The starting design is a nanobody that sits against a muconolactone isomerase domain-containing protein from Bacteroidota, with CDR3 making most of the contact. Every structure and binding outcome here is computed, and none comes from an experiment.

Target sequence: MMKDIYLVHITLPDVFTPKFYALIPPHRNKINELLEQGVIRSYSLDMERKNIWVFIEGISEQEVMDILSTFPIIKEVKVNITELAYFDSAPINFPDLIMN

Starting nanobody: QVQLVESGGGMVQPGGSLRLSCAASGFTFSDYIMAWVRRAPGKGPEWVSTILEDPDETYYADSVKGRFTISRDNAKNTLYLQMNSLKPEDTALYYCARFDLSKIDFGGLGGFYWGQGTQVTVSS

Predicted structure:
């Protein structure tokens, strides 16, 4: 069964409280697990620490929502899920591929 | 300069206990959120426990909840981890970590200042 790719936009709180900071390490544990499984294809944060963009593999939007429900920060953030009709990415950059 | 020095690791049989310590210097210890992170052989880092500036506010990974207790003595600039009912899967290098809130990110190991680590090995 082929899986689709979903773009998930996570909007972080305007102000981080000490209790929100305490959710970040367990959240990183969850993200590392999903990266190792290949469920998350990429995970990025903007410089202002207001937005996270996640590419998640799933067979349905419901499966993606179920995955997001396991995120420790989920109740403190807003999410928007977009199913992608097309997804492509560059291969790994190899600095040594420069012509000799 | 900032230093975090872990100690108290060792070899122990399953079901045993160990107490880890972390001596902190070079910063105002009581002002910082502190954590324990571990790295098992062949695996990436795993967060274990966090304690806020308020020592009564503690958080644990599900894998250690009920078995491990984080604590701090702000007068001695020391962080502790009491580990009970140890299992083979707890075998790892355990790091004392200080939060650096200006650098923390959601995807990396950024935002922590790390100690050298202390080895815990649980095997029969």
């Amino acid at each position: 069964m082929m899986k689709d790719i979903y773009l998930v936009h996570i909007t972080l709180p305007d102000v981080f409280t000490p209790k929100f900071y305490a959710l970040i390490p367990p959240h990183r544990n969850k993200i590392n697990e999903l990266l190792e499984q290949g469920v998350i294809r990429s995970y990025s944060l903007d410089m202002e620490r207001k937005n996270i963009w996640v590419f998640i593999e799933g067979i349905s939007e419901q499966e993606v929502m179920d995955i997001l429900s396991t995120f420790p920060i989920i109740k403190e953030v807003k999410v928007n899920i977009t199913e992608l009709a097309y997804f492509d990415s560059a291969p790994i950059n190899f600095p040594d591929l420069i012509m000799n | 300069q900032v230093q975090l020095v872990e100690s108290g690791g060792g070899m122990v049989q399953p079901g045993g206990s160990l107490r880890l310590s972390c001596a902190a210097s070079g910063f105002t210890f009581s002002d910082y959120i502190m954590a324990w992170v571990r790295r098992a052989p062949g695996k990436g880092p795993e967060w274990v426990s966090t304690i806020l500036e308020d020592p009564d506010e503690t958080y644990y990974a599900d894998s250690v909840k009920g078995r491990f207790t984080i604590s701090r003595d702000n007068a001695k600039n020391t962080l502790y981890l009491q580990m009970n009912s140890l299992k083979p899967e707890d075998t790892a290098l355990y790091y004392c970590a200080r939060f650096d809130l200006s650098k923390i990110d959601f995807g990396g190991l950024g935002g922590f200042y790390w100690g050298q680590g202390t080895q815990v090995t649980v095997s029969s």

Numbering is sequential along each chain, without an antibody scheme. The binder's F106 reaches into a largely hydrophobic pocket lined by target residues L12, F16, F20, I24, H27, Y43, L45, I52 and I73. Binder residues W47, Y59, F99, L101 and I104 lie along the target's helical stretch from Y21 to N29. Backbone hydrogen bonds join the binder's S102 and I104 to target R49, F106 to target Y43, and W47 to target N29. Each trial mutates the template, meaning the best design so far.

Trial 1 pairs F99M with D105N, and the thing to know is that it strengthens the predicted interaction. The flexible methionine keeps the phenylalanine's contact with target P25 and also reaches Y21. Binder position 105 loses its charge and still only grazes the target, while a backbone hydrogen bond to target R49 passes from binder S102 to L101. Either mutation could be responsible, and both enter the template.

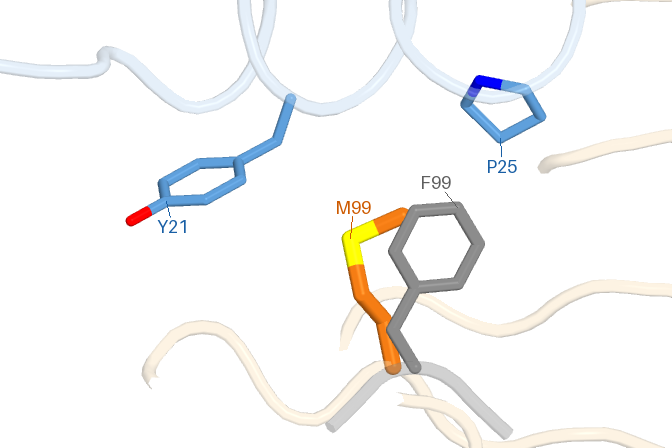
F99M beside target Y21 and P25, with the old side chain gray, the new one orange and target residues blue. Dashes in these pictures mark polar contacts in a single prediction; the description keeps to bonds found in a majority of the models.

Looking at Y59E with I104E in trial 2, the computed binding verdict is strongly unfavorable. In the template, Y59 rests on target A22 and I104 on target Y21 and I24. The variant cannot be placed reliably, plausibly because carboxylates are costly to bury against these nonpolar surfaces. The template stands.

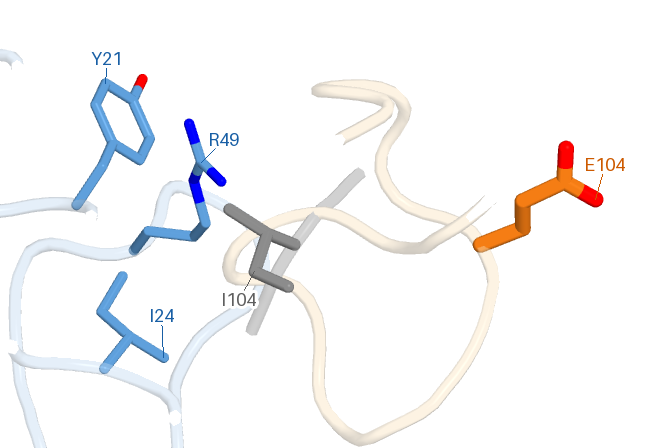
I104E laid onto the template's pose, with target Y21, I24 and R49.

Once L101F and K103D are introduced in trial 3, the modelled interaction weakens sharply. L101 had lain against target Y21, with backbone hydrogen bonds to it and R49, whereas K103 only brushed target R49. With no dependable pose, a crowded ring cannot be told apart from a harmful charge reversal, and neither mutation is kept.

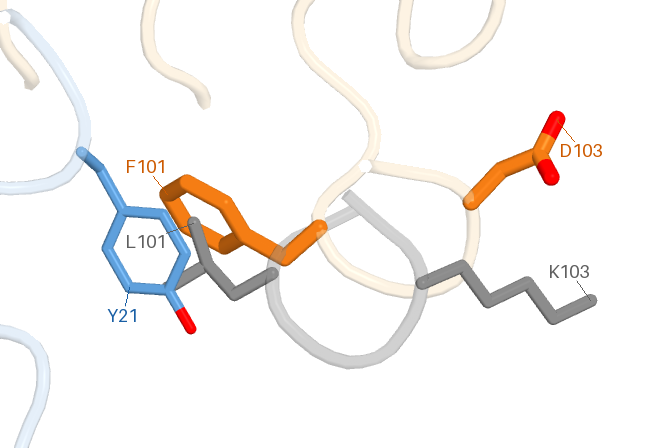
L101F and K103D, shown with target Y21.

For trial 4, the thing to know about L52T with L101E is that predicted binding stays about the same. The smaller T52 largely gives up the leucine's hold on target P18, K19 and A22, but binder I33 and T50 move against the same helix, perhaps compensating. E101 keeps the contact with target Y21 and the backbone bond to R49, though not the one to Y21. The template is unchanged.

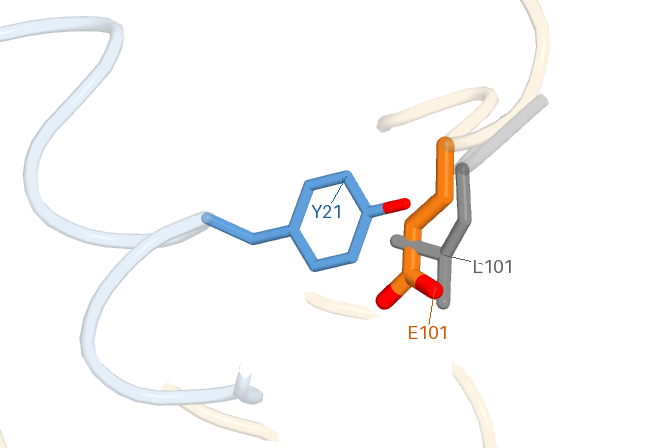
L101E next to target Y21.

Looking at F106D and G108E in trial 5, the predicted verdict is heavily unfavorable, and both are dropped. F106 had filled the pocket, while G108 only skimmed target R28. No reliable pose emerges, and the likeliest cause is a short, charged aspartate replacing a ring among hydrophobic side chains.

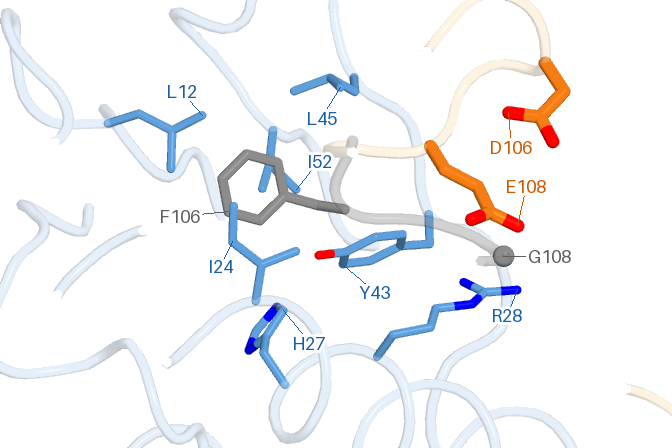
F106D and G108E laid onto the template's pose, with target residues including I24, R28, Y43 and L45.

Once trial 6 introduces F106Q and G107W, expected binding falls steeply, so the template stays. Glutamine is neutral but probably still too polar for the pocket F106 occupied. Tryptophan also adds great bulk where a flexible glycine passed close to target R28. The variant has no trustworthy placement, and either change could explain that.

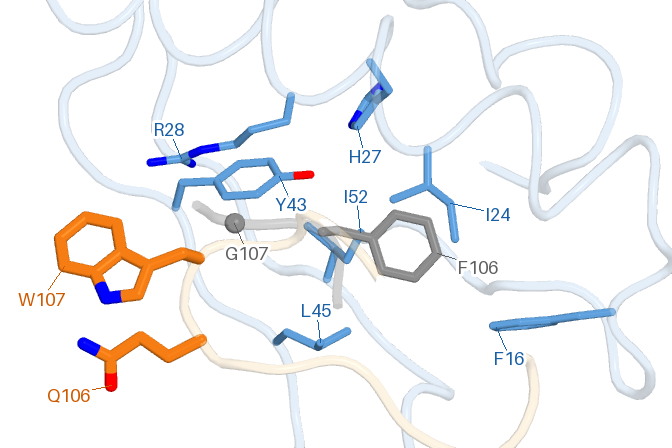
F106Q and G107W laid onto the template's pose, with target residues including F16, H27, R28 and Y43.

The thing to know about M99Q with I104P, trial 7, is that it greatly weakens the computed interaction. M99 and I104 had together covered target Y21, I24 and P25. Proline restricts the backbone and lacks an amide hydrogen, so it may disrupt position 104's bond to target R49, while glutamine makes a nonpolar contact polar. The pose is too uncertain to check, and both are discarded.

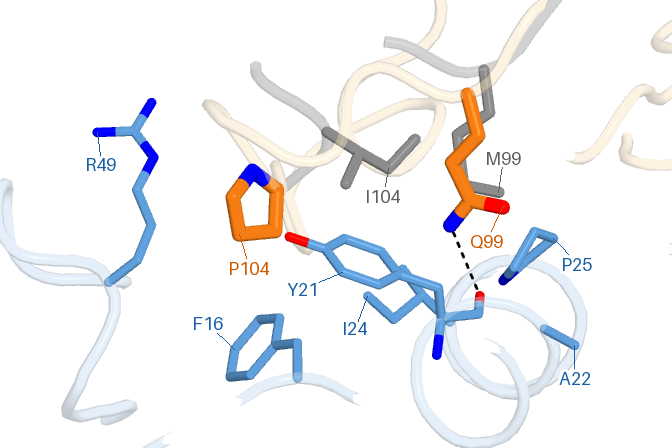
I104P and M99Q, with target residues including Y21, I24, P25 and R49.

Looking at trial 8, which combines E53K, Y59G, L101A and F106Y, the modelled verdict is strongly unfavorable. E53 was peripheral, but glycine and alanine strip away side chains that met target A22 and Y21, and tyrosine brings a hydroxyl to the pocket position. Without a credible pose the blame cannot be divided, and none is retained.

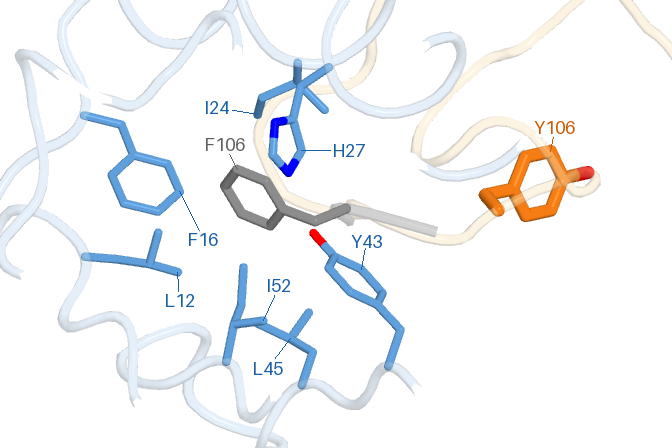
F106Y laid onto the template's pose, with target residues including L12, F16, H27 and Y43.

Once I33K, S102Q, K103D and N105Y are introduced in trial 9, the predicted interaction weakens greatly and the template stands. All the replaced residues made only glancing contact, and the variant has no settled pose, so the contacts do not explain the loss. K103D also appeared in trial 3, which makes it a suspect but no more.

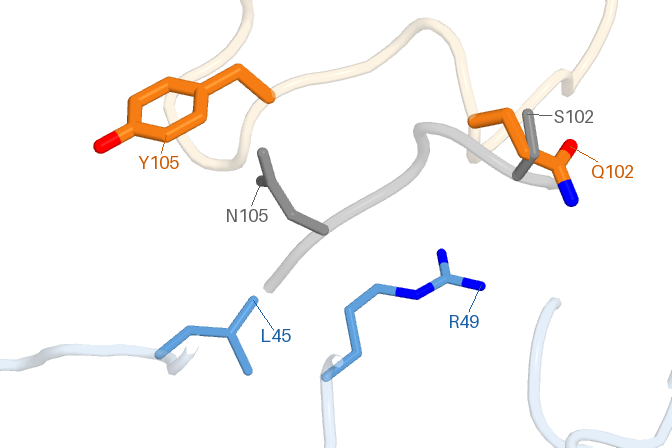
N105Y and S102Q laid onto the template's pose, with target L45 and R49.

In trial 10, the thing to know about Y59W with F106L is that it leaves computed binding roughly where it was. W59 rests on target A22 as the tyrosine did. L106 reaches most of the pocket, losing its packing against target F20 and Y43 but making a backbone bond to Y43, and binder N105 settles against target L45 and R49. The pocket therefore seems to accept a sizeable hydrophobe without a ring, though neither mutation is carried forward.

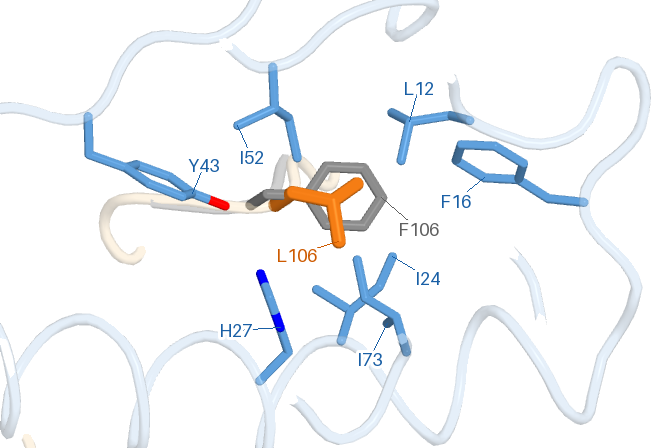
F106L among target L12, F16, I24, H27, Y43, I52 and I73.

Looking at L52T, Y59V, L101E and G108D in trial 11, the predicted verdict is favorable, and this becomes the template. V59 touches target P26 as well as A22, and D108 makes a backbone hydrogen bond to target R28, which the glycine only grazed. T52 keeps target P18, E101 keeps target Y21 and R49, and binder I33, T50 and E57 gain contacts along the helix. Since L52T with L101E was neutral in trial 4, the gain probably depends on Y59V, G108D or both. An aspartate near arginine would also suit the local charge.

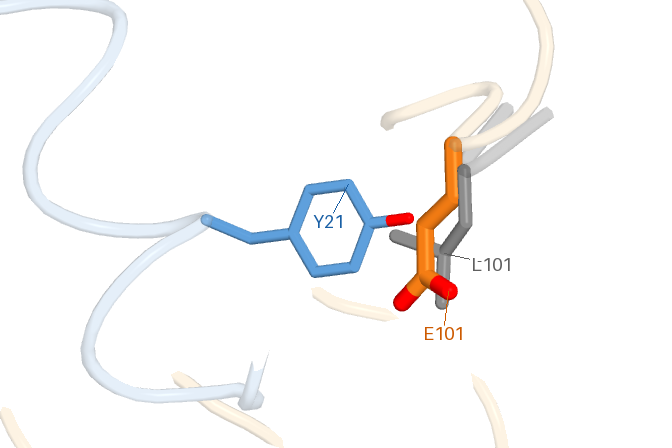
L101E, shown against target Y21.

Once E53W and M99F are introduced in trial 12, the modelled interaction weakens sharply, and both are rejected. W53 reaches target Y21, where the glutamate merely brushed P18, while F99 keeps target P25 but trades Y21 for I24. Binder E101 loses its backbone bond to target R49. CDR2 gains contacts, so the loss may reflect bulky rings nudging CDR3 out of position.

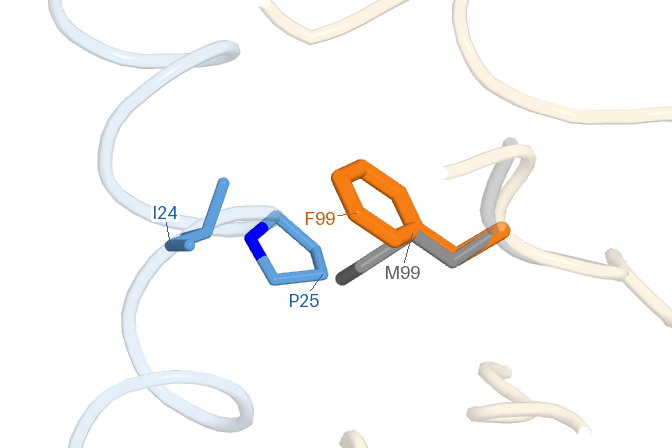
M99F with target I24 and P25, the old binder laid onto the new pose.

The thing to know about trial 13, T52F with E101I, is that it greatly weakens predicted binding. F52 shifts from target P18 to K19 and A22, and I101 stays on target Y21 but bonds to it in place of R49. Binder W47 gains a hold on target N29, yet binder I33, T50 and E57 lose their helix contacts, as though the larger ring displaced its neighbors. The template stays.

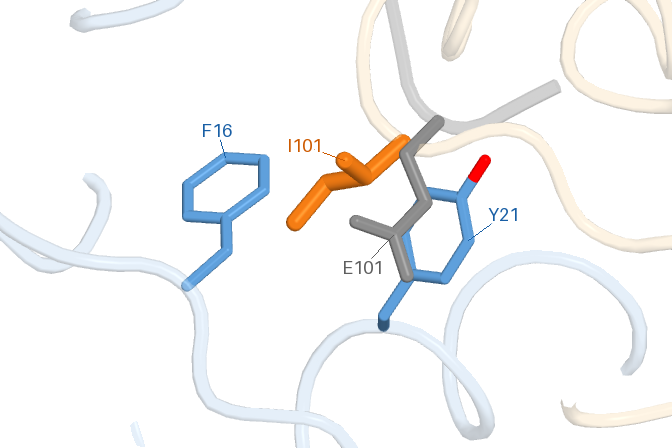
E101I with target F16 and Y21.

Looking at E53Q with E57Y in trial 14, the computed verdict is favorable, and both join the template. Y57 keeps the glutamate's contact with target K19 and extends over A22, while Q53 remains at the fringe of target P18. Binder D108 also gains a hydrogen bond to target N32. The ring's broader packing is an attractive explanation, although removing negative charge may contribute.

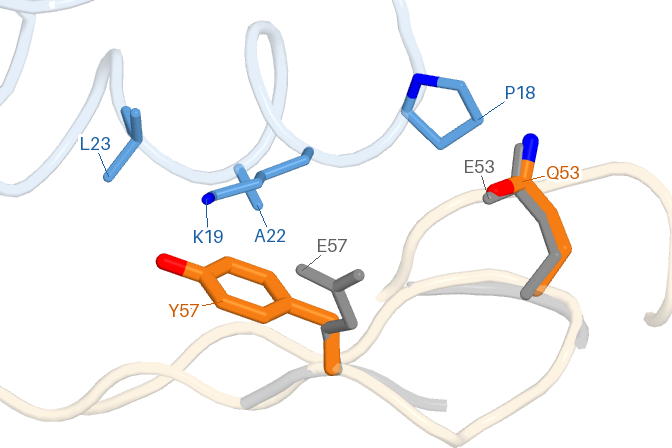
E57Y and E53Q with target P18, K19, A22 and L23.

Once T52E and E101D are introduced in trial 15, expected binding drops steeply, and neither is kept. T52 had sat on target P18, a poor partner for a charge. Aspartate preserves E101's charge but is shorter and may pack less well against target Y21. Both ideas are tentative, since the variant has no reliable pose.

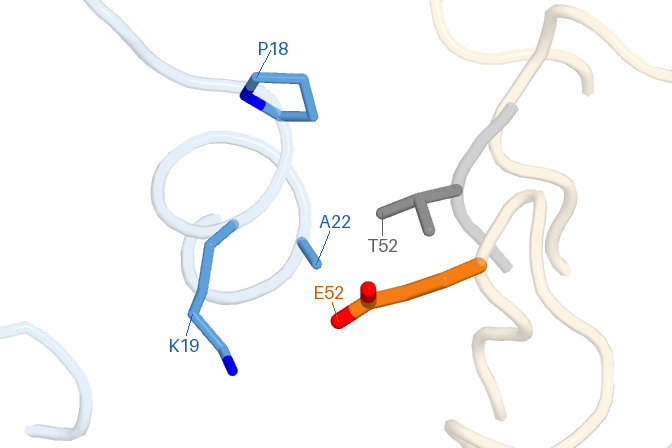
T52E with target P18, K19 and A22.

For trial 16, the thing to know about I104L, N105S, F106V and G107S is that together they greatly weaken the predicted interaction, leaving the template in place. L104 preserves the isoleucine's contacts, S105 adds a backbone bond to target R28, and S107 stays marginal. V106, however, packs only against target Y43 and L45, and binder D108 loses its bond to target N32. An underfilled pocket is the most plausible cause.

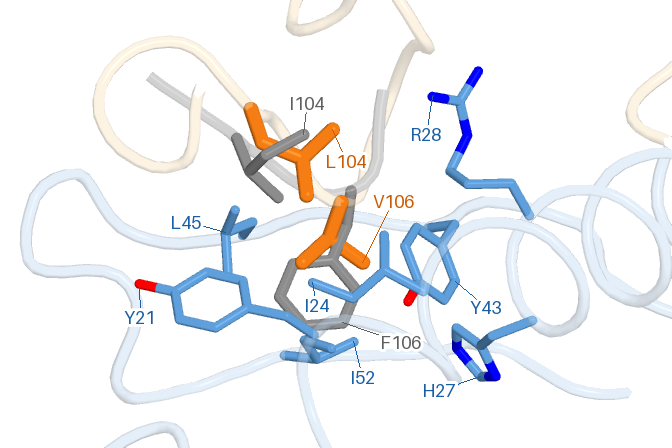
F106V and I104L, with target residues including I24, R28, Y43 and L45.

The best design is the one from trial 14, carrying L52T, E53Q, E57Y, Y59V, F99M, L101E, D105N and G108D. It is predicted to bind far better than the start, and its interface is modelled with confidence.

Final sequence: QVQLVESGGGMVQPGGSLRLSCAASGFTFSDYIMAWVRRAPGKGPEWVSTITQDPDYTVYADSVKGRFTISRDNAKNTLYLQMNSLKPEDTALYYCARMDESKINFGDLGGFYWGQGTQVTVSS

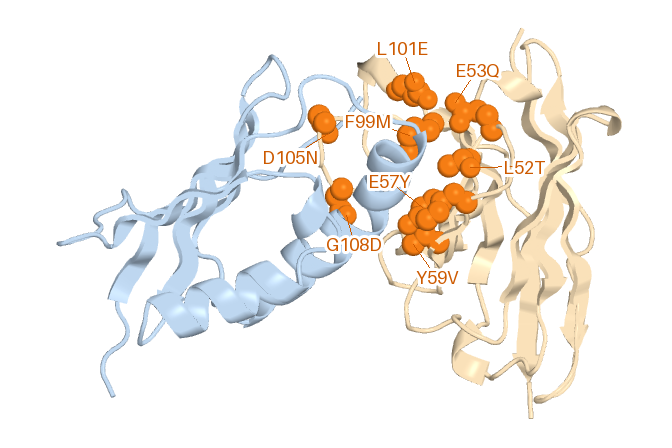
The final complex, with the target pale blue, the binder pale orange and side chains that differ from the start as orange spheres.

The predictions favor a large hydrophobic side chain at binder position 106 to fill the target's pocket. Phenylalanine serves and leucine appears tolerated, whereas variants with valine, tyrosine, glutamine or aspartate all fare badly, though always alongside other mutations. Nearby, they favor isoleucine at 104 against target I24, methionine at 99 across target Y21 and P25, and leucine or glutamate at 101, with the backbone bonds from 101 and 104 to target R49 intact.

Along the target's helical face, the favored binder keeps I33, W47, T50 and F112 in contact and combines a modest side chain at 52 with tyrosine at 57 and valine at 59, while aspartate at 108 offers a polar partner to target N32. The predictions argue against charge at binder positions 104 and 106, proline at 104, aspartate at 103, and bulky rings at 52 or 53, where new contacts come with the loss of existing ones.